Scientist: How does an antibody grip a surface of strands, where backbone groups and small polar side chains lie among lysines and aspartates? The target is mL53, a large ribosomal subunit protein from Saccharomycetales.

Target sequence: MITKYFAKVSVSFNPLVAAAKPARVFLSNIPPKSRNASIALTQKILAPSSTEPSVISVTFKDGNVISLDPTQNSTVEVAEAFDRYSRVLKLKDDISEE

Starting Fv: VH: QVQLQESGPGLVKPSETLSLTCTVSGGSISSVNSEWGWIRQPPGKGLEWIGSINNAGQTDYNPSLKSRVTISVDTSKNQFSLKMNSMTAADTAVYYCARKEHRELPENKVIGETAGMYWGQGTLVTVSS VL: QSALTQPPSVSGAPGQRVAISCTGSSAVIGGGFRPHWYQQLPRTAPKLLIYGANSRASGVPDRFSGSQSGTSASLVITGLQPEDEADYFCQSFDSDDGVNVFGTGTKVTVL

Backbone model:
């Protein structure tokens, strides 16, 4: 998973349910050295009684925000959703390096 | 639909702190699709972004105002607030609260890029002795 | 001052076409952030008109259209009507400073 272009990451989820695997895997892919250094990371643990939705939200360095429901996406779909936009930003960086 | 209403004093003395509240109705302030912001507009002038807070409590502030600004959320009242210290005459403006919307895909699987802002009615704040 | 430049005013007769430009540095416009446009009628709050450079907000007539090329965005109003007399602001994001930025604003006058 490409994390170079992440500015902020927030994850709200119940980590104890099977549907939480994509969120747990997503978090494990955030480099420990980047957490609350280059990437502002916040986690919110949802109680079983919570009515709040599960969400992974990434604010990119260009100000765009991509959010998804980790209970409705596979581990691969989560990584690809954020990687797709990171590749757009990488292309723009490569063009603007003159 | 989500509606926003600003409330607070219309008059603030120089050097005092402005305190404004935005009440959110027709939706939850904890919505994954939204961030909550403040913008101001001096009379007859352009728009200036003050800052925002997301559903996780992470804040962004305009660097020129950052030392004087605090944005916070009260989820129990479905409200978010602006505090701005050390007010001067230059801070006289209409203050808007705003919802920054994220675009949602039909299947709710992926929420796309930002779809713009929806604004409250605005409240005039005059800084005068 | 905003780093997004718009003409201070444009005018047209009813039925005519007007265009409003929004330009800035590559750090402010021309990055990954796709500009938005707001209409501000006299003594009212701004209203979302165009999002993502070219998508009309709900209830916005087809005579409003947006586009982006490089470090420039454009709002076009065709079939200009008296109710289109307002201020128009573009919005982008300054990637160097990490803030939202509004354009200088354009007053559209219907003659």
């Amino acid at each position: 998973m490409i994390t170079k272009y992440f500015a902020k990451v927030s994850v709200s989820f119940n980590p104890l349910v099977a549907a939480a695997k994509p969120a747990r895997v997503f978090l494990s892919n955030i480099p420990p050295k980047s957490r609350n250094a280059s990437i502002a990371l916040t986690q919110k643990i949802l109680a079983p009684s919570s009515t709040e939705p599960s969400v992974i939200s990434v604010t990119f360095k260009d100000g765009n925000v991509i959010s998804l429901d980790p209970t409705q996406n596979s581990t691969v779909e989560v990584a690809e959703a954020f990687d797709r936009y990171s590749r757009v930003l990488k292309l723009k960086d490569d063009i603007s390096e003159e | 639909q989500v509606q926003l209403q600003e409330s607070g004093p219309g008059l603030v003395k120089p050097s005092e702190t402005l305190s404004l509240t935005c009440t959110v109705s027709g939706g939850s302030i904890s919505s994954v699709n939204s961030e909550w912001g403040w913008i101001r507009q001096p009379p007859g002038k352009g728009l200036e972004w003050i800052g925002s807070i997301n559903n996780a409590g992470q804040t962004d502030y305009n660097p020129s105002l950052k030392s004087r600004v605090t944005i916070s959320v009260d989820t129990s009242k479905n409200q978010f607030s602006l505090k701005m210290n050390s007010m001067t005459a230059a801070d006289t403006a209409v203050y808007y609260c705003a919802r920054k919307e994220h675009r949602e895909l039909p299947e709710n699987k992926v929420i796309g890029e930002t779809a713009g802002m929806y604004w409250g009615q605005g409240t005039l704040v005059t800084v005068s002795s | 001052q905003s780093a997004l430049t718009q003409p201070p005013s444009v005018s047209g007769a009813p039925g005519q076409r007007v265009a409003i430009s929004c330009t800035g540095s590559s750090a402010v416009i021309g990055g990954g952030f796709r500009p938005h446009w707001y209409q501000q009628l006299p003594r009212t709050a701004p209203k979302l008109l165009i999002y993502g450079a070219n998508s009309r907000a709900s209830g916005v007539p087809d005579r409003f259209s947006g586009s982006q090329s490089g470090t420039s965005a454009s709002l076009v109003i065709t079939g200009l009507q008296p109710e289109d007399e307002a201020d128009y602001f573009c919005q982008s994001f300054d990637s160097d400073d990490g803030v939202n930025v509004f354009g200088t604003g354009t007053k559209v006058t219907v003659l």

Colleague: Every structure and binding effect here is computed, and none is measured. H: and L: mark the binder's heavy and light chains, each numbered sequentially, and unprefixed residues are the target's. Each candidate is compared with the template, the best design so far.

Scientist: With H:asparagine 108 to isoleucine and L:serine 95 to leucine, is binding better or worse?

Colleague: It is predicted to be worse. In the template, H:Asn108 in CDR-H3 grazes Asp69, and L:Ser95 in CDR-L3 grazes Lys61. The candidate has no reliable pose. Greasy side chains may suit these charged neighbours poorly, but neither swap can be blamed individually.

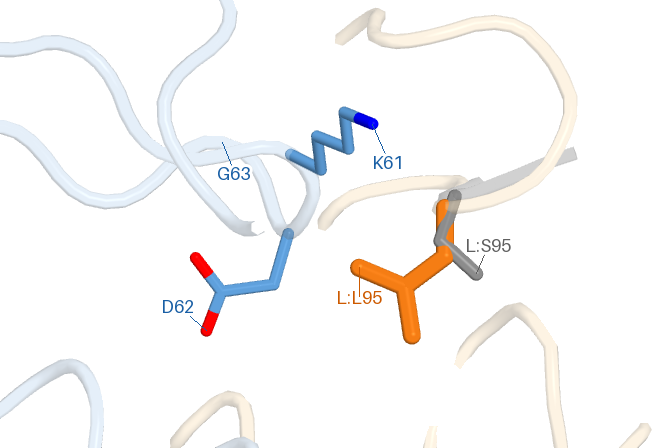
L:serine 95 to leucine, overlaid on the template pose near Lys61, Asp62 and Gly63, with the old side chain gray, the new orange and the target blue. Only one of the repeated predictions is pictured each time, with dashes for its possible hydrogen bonds; the text follows the consensus of the predictions, so the two can differ.

Scientist: What is your verdict on L:phenylalanine 93 to serine?

Colleague: Very unfavourable, as predicted binding falls sharply. The CDR-L3 ring rests against the target loop at Asp62 and Gly63, and with serine the model cannot place the binder confidently. Glycine leaves backbone exposed, which a flat ring can presumably cover far better than a small hydroxyl.

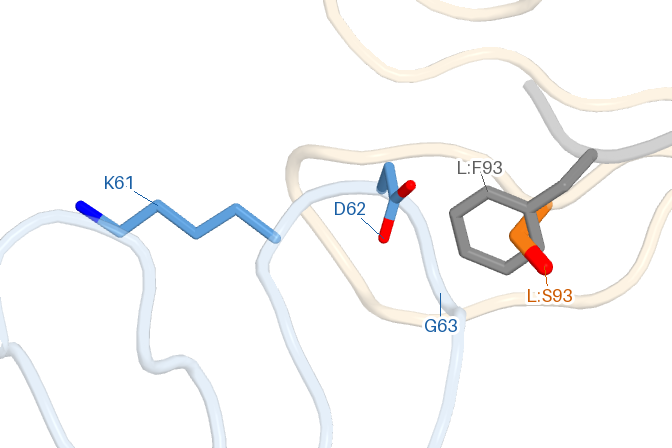
L:phenylalanine 93 to serine beside Lys61, Asp62 and Gly63.

Scientist: How would the binder fare with H:glutamate 35 to serine?

Colleague: Likely worse than the template, by prediction. This CDR-H1 glutamate only brushes Thr59 and Val65, and the serine version has no dependable pose. Such slight contacts do not explain the loss.

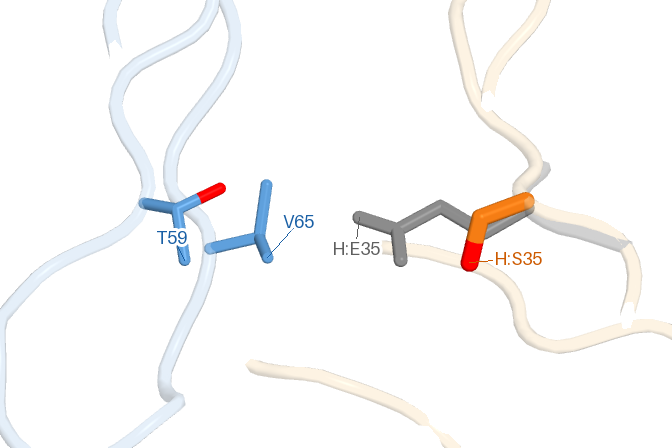
H:glutamate 35 to serine, overlaid on the template pose near Thr59 and Val65.

Scientist: Does L:phenylalanine 93 to asparagine bind better or worse?

Colleague: Far worse, in the prediction, and its placement is uncertain. Asparagine has a planar amide, but it is small and polar, so it probably cannot replace the ring's broad contact with Asp62 and Gly63.

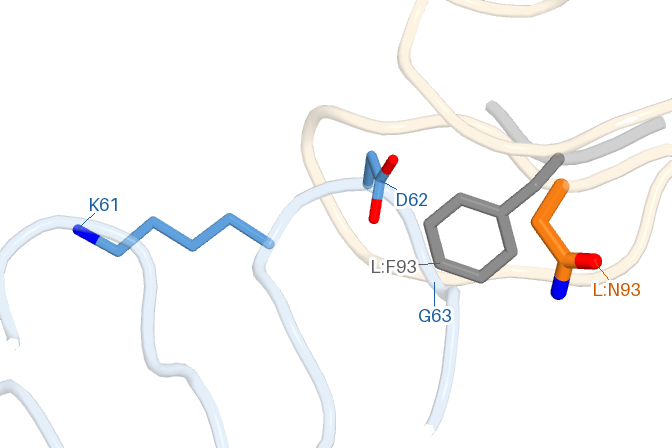
L:phenylalanine 93 to asparagine, overlaid on the template pose near Lys61, Asp62 and Gly63.

Scientist: How do you judge H:glutamate 35 to methionine with L:serine 95 to threonine?

Colleague: Unfavourable, since computed binding goes down. Both original residues make only glancing contacts, and no trustworthy pose emerges. Methionine keeps roughly glutamate's length without its charge. The carboxylate may therefore matter, though the threonine clouds that inference.

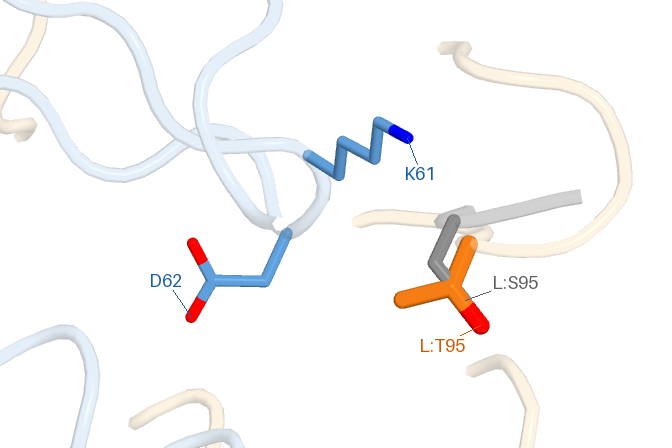
L:serine 95 to threonine, overlaid on the template pose near Lys61 and Asp62.

Scientist: Suppose it carries H:glutamate 113 to tyrosine and L:phenylalanine 93 to histidine?

Colleague: Expect weaker binding than the template's. H:Glu113 in CDR-H3 skims Asn64 and Val65, next to the loop that L:Phe93 covers, and the new pose is unresolved. The drop is milder than with serine or asparagine at L:93. Perhaps histidine's ring partly substitutes, but this pair cannot establish that.

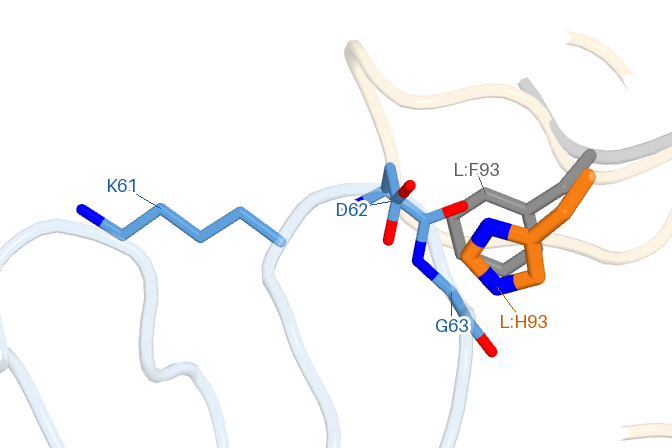
L:phenylalanine 93 to histidine, overlaid on the template pose near Lys61, Asp62 and Gly63.

Scientist: Is binding stronger or weaker after H:aspartate 60 to glutamine and H:lysine 109 to threonine?

Colleague: Weaker, as modelled, with no settled pose. H:Asp60 in CDR-H2 forms a salt bridge with Lys8, which neutral glutamine cannot reproduce. H:Lys109 in CDR-H3 merely skirts Leu68, Asp69, Gln72 and Asn73. The lost charge pair is a plausible cause, though it is not tested alone.

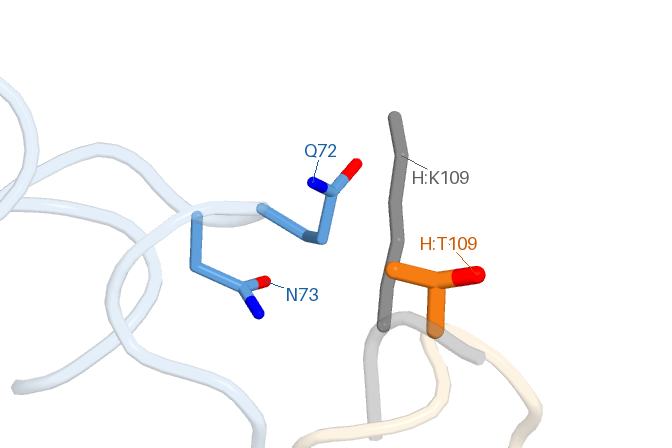
H:lysine 109 to threonine, overlaid on the template pose near Gln72 and Asn73.

Scientist: What do you make of H:asparagine 54 to glutamine with H:lysine 109 to asparagine?

Colleague: Neutral, with predicted binding about flat. H:Asn54 in CDR-H2 hardly reaches Lys8, whereas the longer glutamine hydrogen-bonds to Ser57. H:Asn109 bonds to Arg84. However, the binder shifts, and H:Gln58 loses its bonds to Thr42 and the Ala40 backbone. Gains and losses seem to cancel, and the template stays.

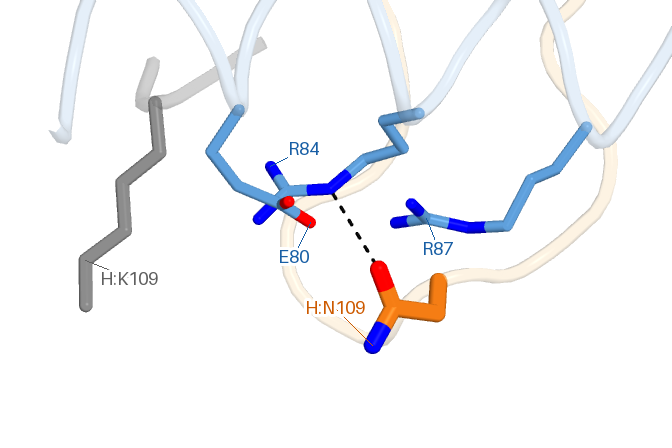
H:lysine 109 to asparagine near Glu80, Arg84 and Arg87, with the old binder overlaid on the new pose.

Scientist: Where would L:phenylalanine 93 to threonine leave the binder?

Colleague: Far below the template in expected binding, and without a credible pose. Threonine offers a methyl group, but its short, branched side chain probably covers too little of Asp62 and Gly63.

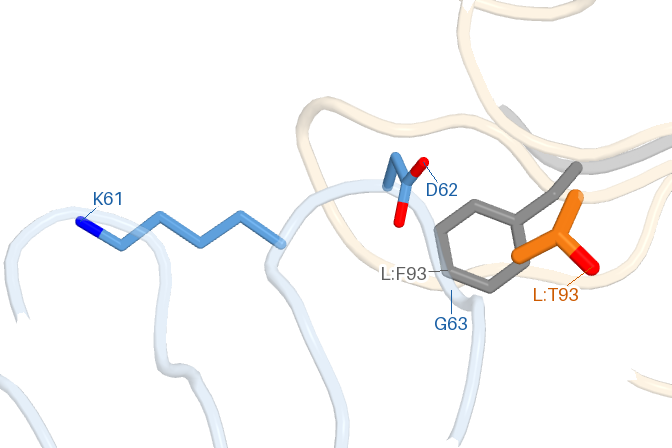
L:phenylalanine 93 to threonine, overlaid on the template pose near Lys61, Asp62 and Gly63.

Scientist: Do H:alanine 56 to leucine and L:phenylalanine 93 to histidine help or hurt?

Colleague: They are predicted to hurt. H:Ala56 in CDR-H2 lightly touches Ser10 and Thr42, and the candidate cannot be positioned reliably, so leucine's fit is unknown. Again, a candidate with a ring at L:93 loses less than those with small polar residues there.

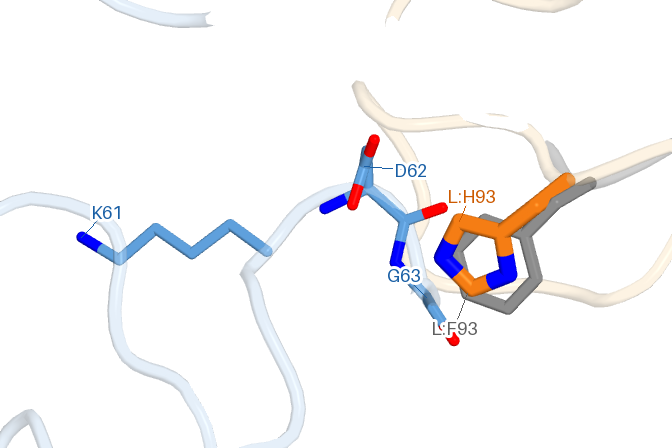
L:phenylalanine 93 to histidine beside Lys61, Asp62 and Gly63.

Scientist: Your verdict on L:phenylalanine 33 to valine plus L:phenylalanine 93 to glutamine?

Colleague: Strongly unfavourable, with a steep computed fall and an uncertain pose. L:Phe33 in CDR-L1 brushes Asp62, Gly63 and Asn64, so two rings leave the same loop. Replacing L:Phe93 alone can cost this much, which leaves valine's share unclear.

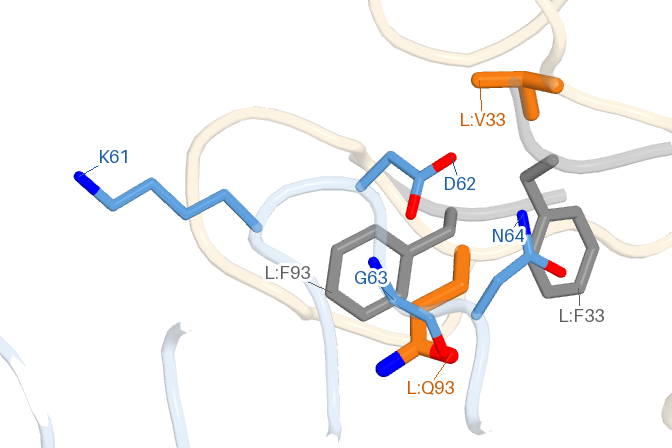
L:phenylalanine 93 to glutamine and L:phenylalanine 33 to valine, overlaid on the template pose near Lys61, Asp62, Gly63 and Asn64.

Scientist: How would it fare with H:asparagine 55 to histidine and H:isoleucine 111 to asparagine?

Colleague: Likely far better, the prediction says. H:Ile111 in CDR-H3 lies against Ser67 and pairs with it backbone to backbone. Asparagine keeps both contacts and adds hydrogen bonds to that serine's side chain and backbone. In CDR-H2, H:His55 packs against Val55, which the asparagine only grazed.

The binder shifts, so H:Ala56 settles against Pro53 and Val55 while H:Val32 leaves Val55. H:Gln58 stops packing against Lys8 and trades its Ala40 backbone bond for one to Ser10. An amide beside a hydroxyl and a ring beside a valine both make chemical sense, but the credit cannot be divided. Both swaps enter the template.

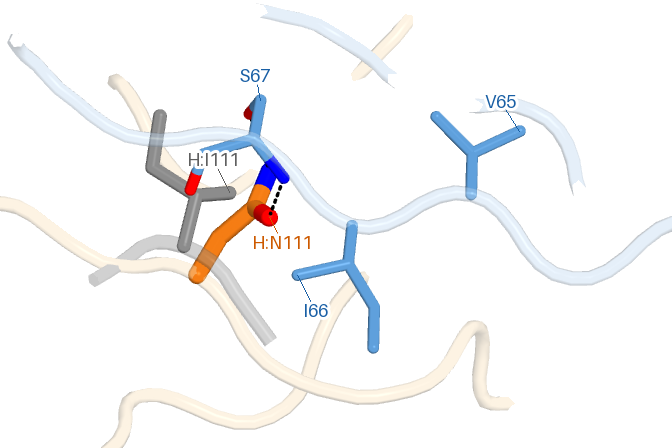
H:isoleucine 111 to asparagine beside Val65, Ile66 and Ser67.

Scientist: Against that template, is L:serine 95 to glutamate better or worse?

Colleague: Worse, as computed. The serine now sits against Lys61, but glutamate ends up against Asp62, where like charges may repel. The pose moves too, restoring some starting contacts while pulling H:Ala56 off Pro53 and Val55. A nearby lysine does not guarantee a salt bridge.

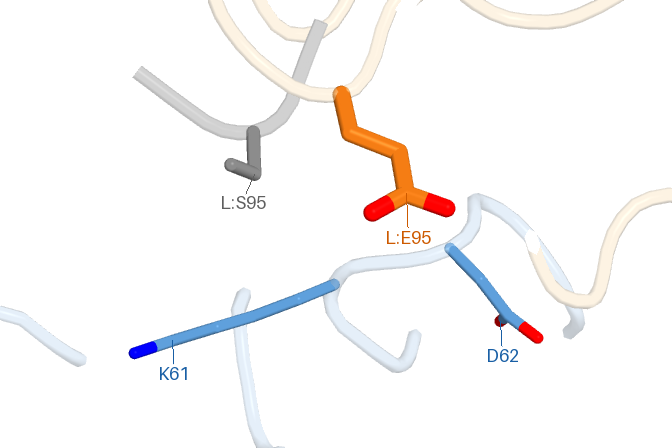
L:serine 95 to glutamate beside Lys61 and Asp62.

Scientist: How do you rate H:alanine 56 to threonine with L:glycine 32 to leucine?

Colleague: Neutral, as modelled binding hardly changes. H:Thr56 meets Ser10 and Lys44 instead of Pro53 and Val55. In CDR-L1, leucine reaches Tyr5, Asp62 and Leu89, where glycine only skimmed Asp62 and Lys92. As the binder shifts, H:Asn54 bonds to Ser10 and H:Val32 finds Pro53 and Val55, but H:Gln58 loses its hold on Ser10 and Ser12. It looks like an even exchange, and neither swap is kept.

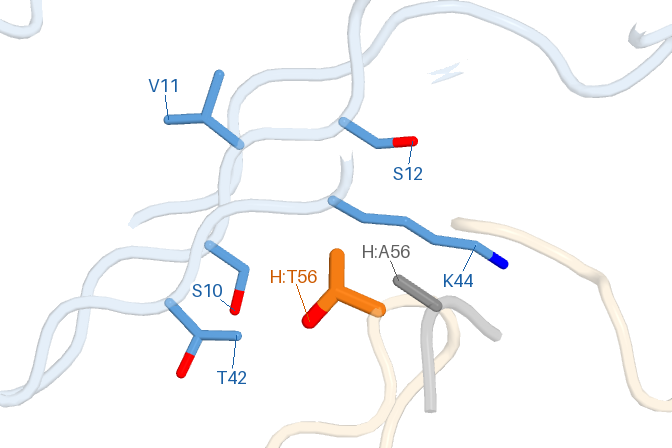
H:alanine 56 to threonine near Ser10, Val11, Ser12, Thr42 and Lys44, with the old binder overlaid on the new pose.

Scientist: And were it to carry H:asparagine 54 to aspartate?

Colleague: It is predicted to bind better than the template. The asparagine has only faint contact with Ser57, while aspartate hydrogen-bonds to Ser10. H:His55 also gains contact with Ser10, and H:Val32 takes over Pro53 and Val55 from H:Ala56, although H:Gln58 loses its Ser10 backbone bond. Asparagine can reach Ser10 too, so the advantage may lie in the carboxylate being a stronger acceptor. This swap is kept.

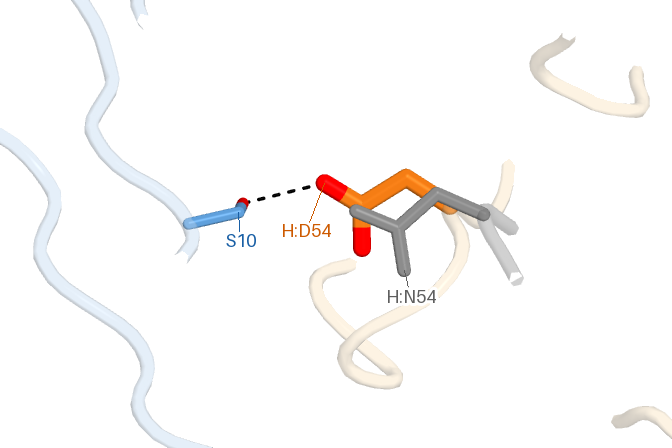
H:asparagine 54 to aspartate near Ser10, with the old binder overlaid on the new pose.

Scientist: Which design is best overall?

Colleague: The one with H:Asp54, H:His55 and H:Asn111. It has a confidently modelled interface and far better predicted binding than the start.

Final Fv: VH: QVQLQESGPGLVKPSETLSLTCTVSGGSISSVNSEWGWIRQPPGKGLEWIGSIDHAGQTDYNPSLKSRVTISVDTSKNQFSLKMNSMTAADTAVYYCARKEHRELPENKVNGETAGMYWGQGTLVTVSS VL: QSALTQPPSVSGAPGQRVAISCTGSSAVIGGGFRPHWYQQLPRTAPKLLIYGANSRASGVPDRFSGSQSGTSASLVITGLQPEDEADYFCQSFDSDDGVNVFGTGTKVTVL

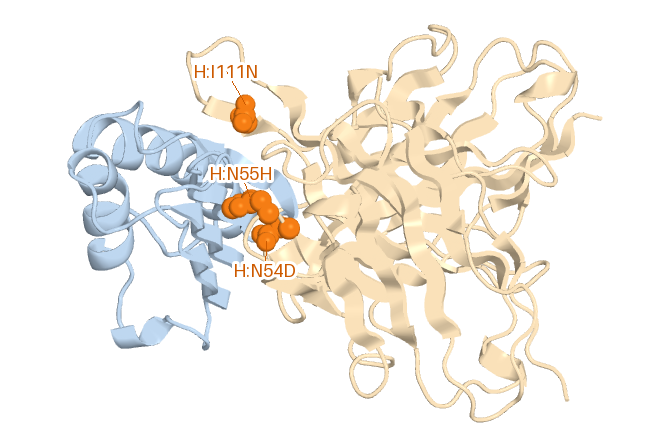
The final complex, with the target pale blue, the binder pale orange and the side chains that differ from the start as orange spheres.

Scientist: So what does this target want?

Colleague: The predictions favor polar partners for its strand serines: aspartate at H:54 for Ser10, histidine at H:55 for Ser12 and Ser57, and asparagine at H:111 for Ser67, the latter two supported only as a pair. H:Gln58 bonds to Ser10, Thr42 and nearby backbone, H:Thr114 bonds to Asn64 and Val65, and an acid at H:60 pairs with Lys8.

Packing comes from H:Val32 on Pro53 and Val55, H:His102 on Val65, and H:Val110 on Leu68 and Ala81. The clearest preference is phenylalanine at L:93, covering the loop from Lys61 to Gly63. The predictions favor keeping H:Glu35 and L:Ser95 as well. They argue against small polar residues at L:93, an acid at L:95 beside Asp62, and new contacts that come at the cost of H:Gln58's hydrogen bonds without a net gain.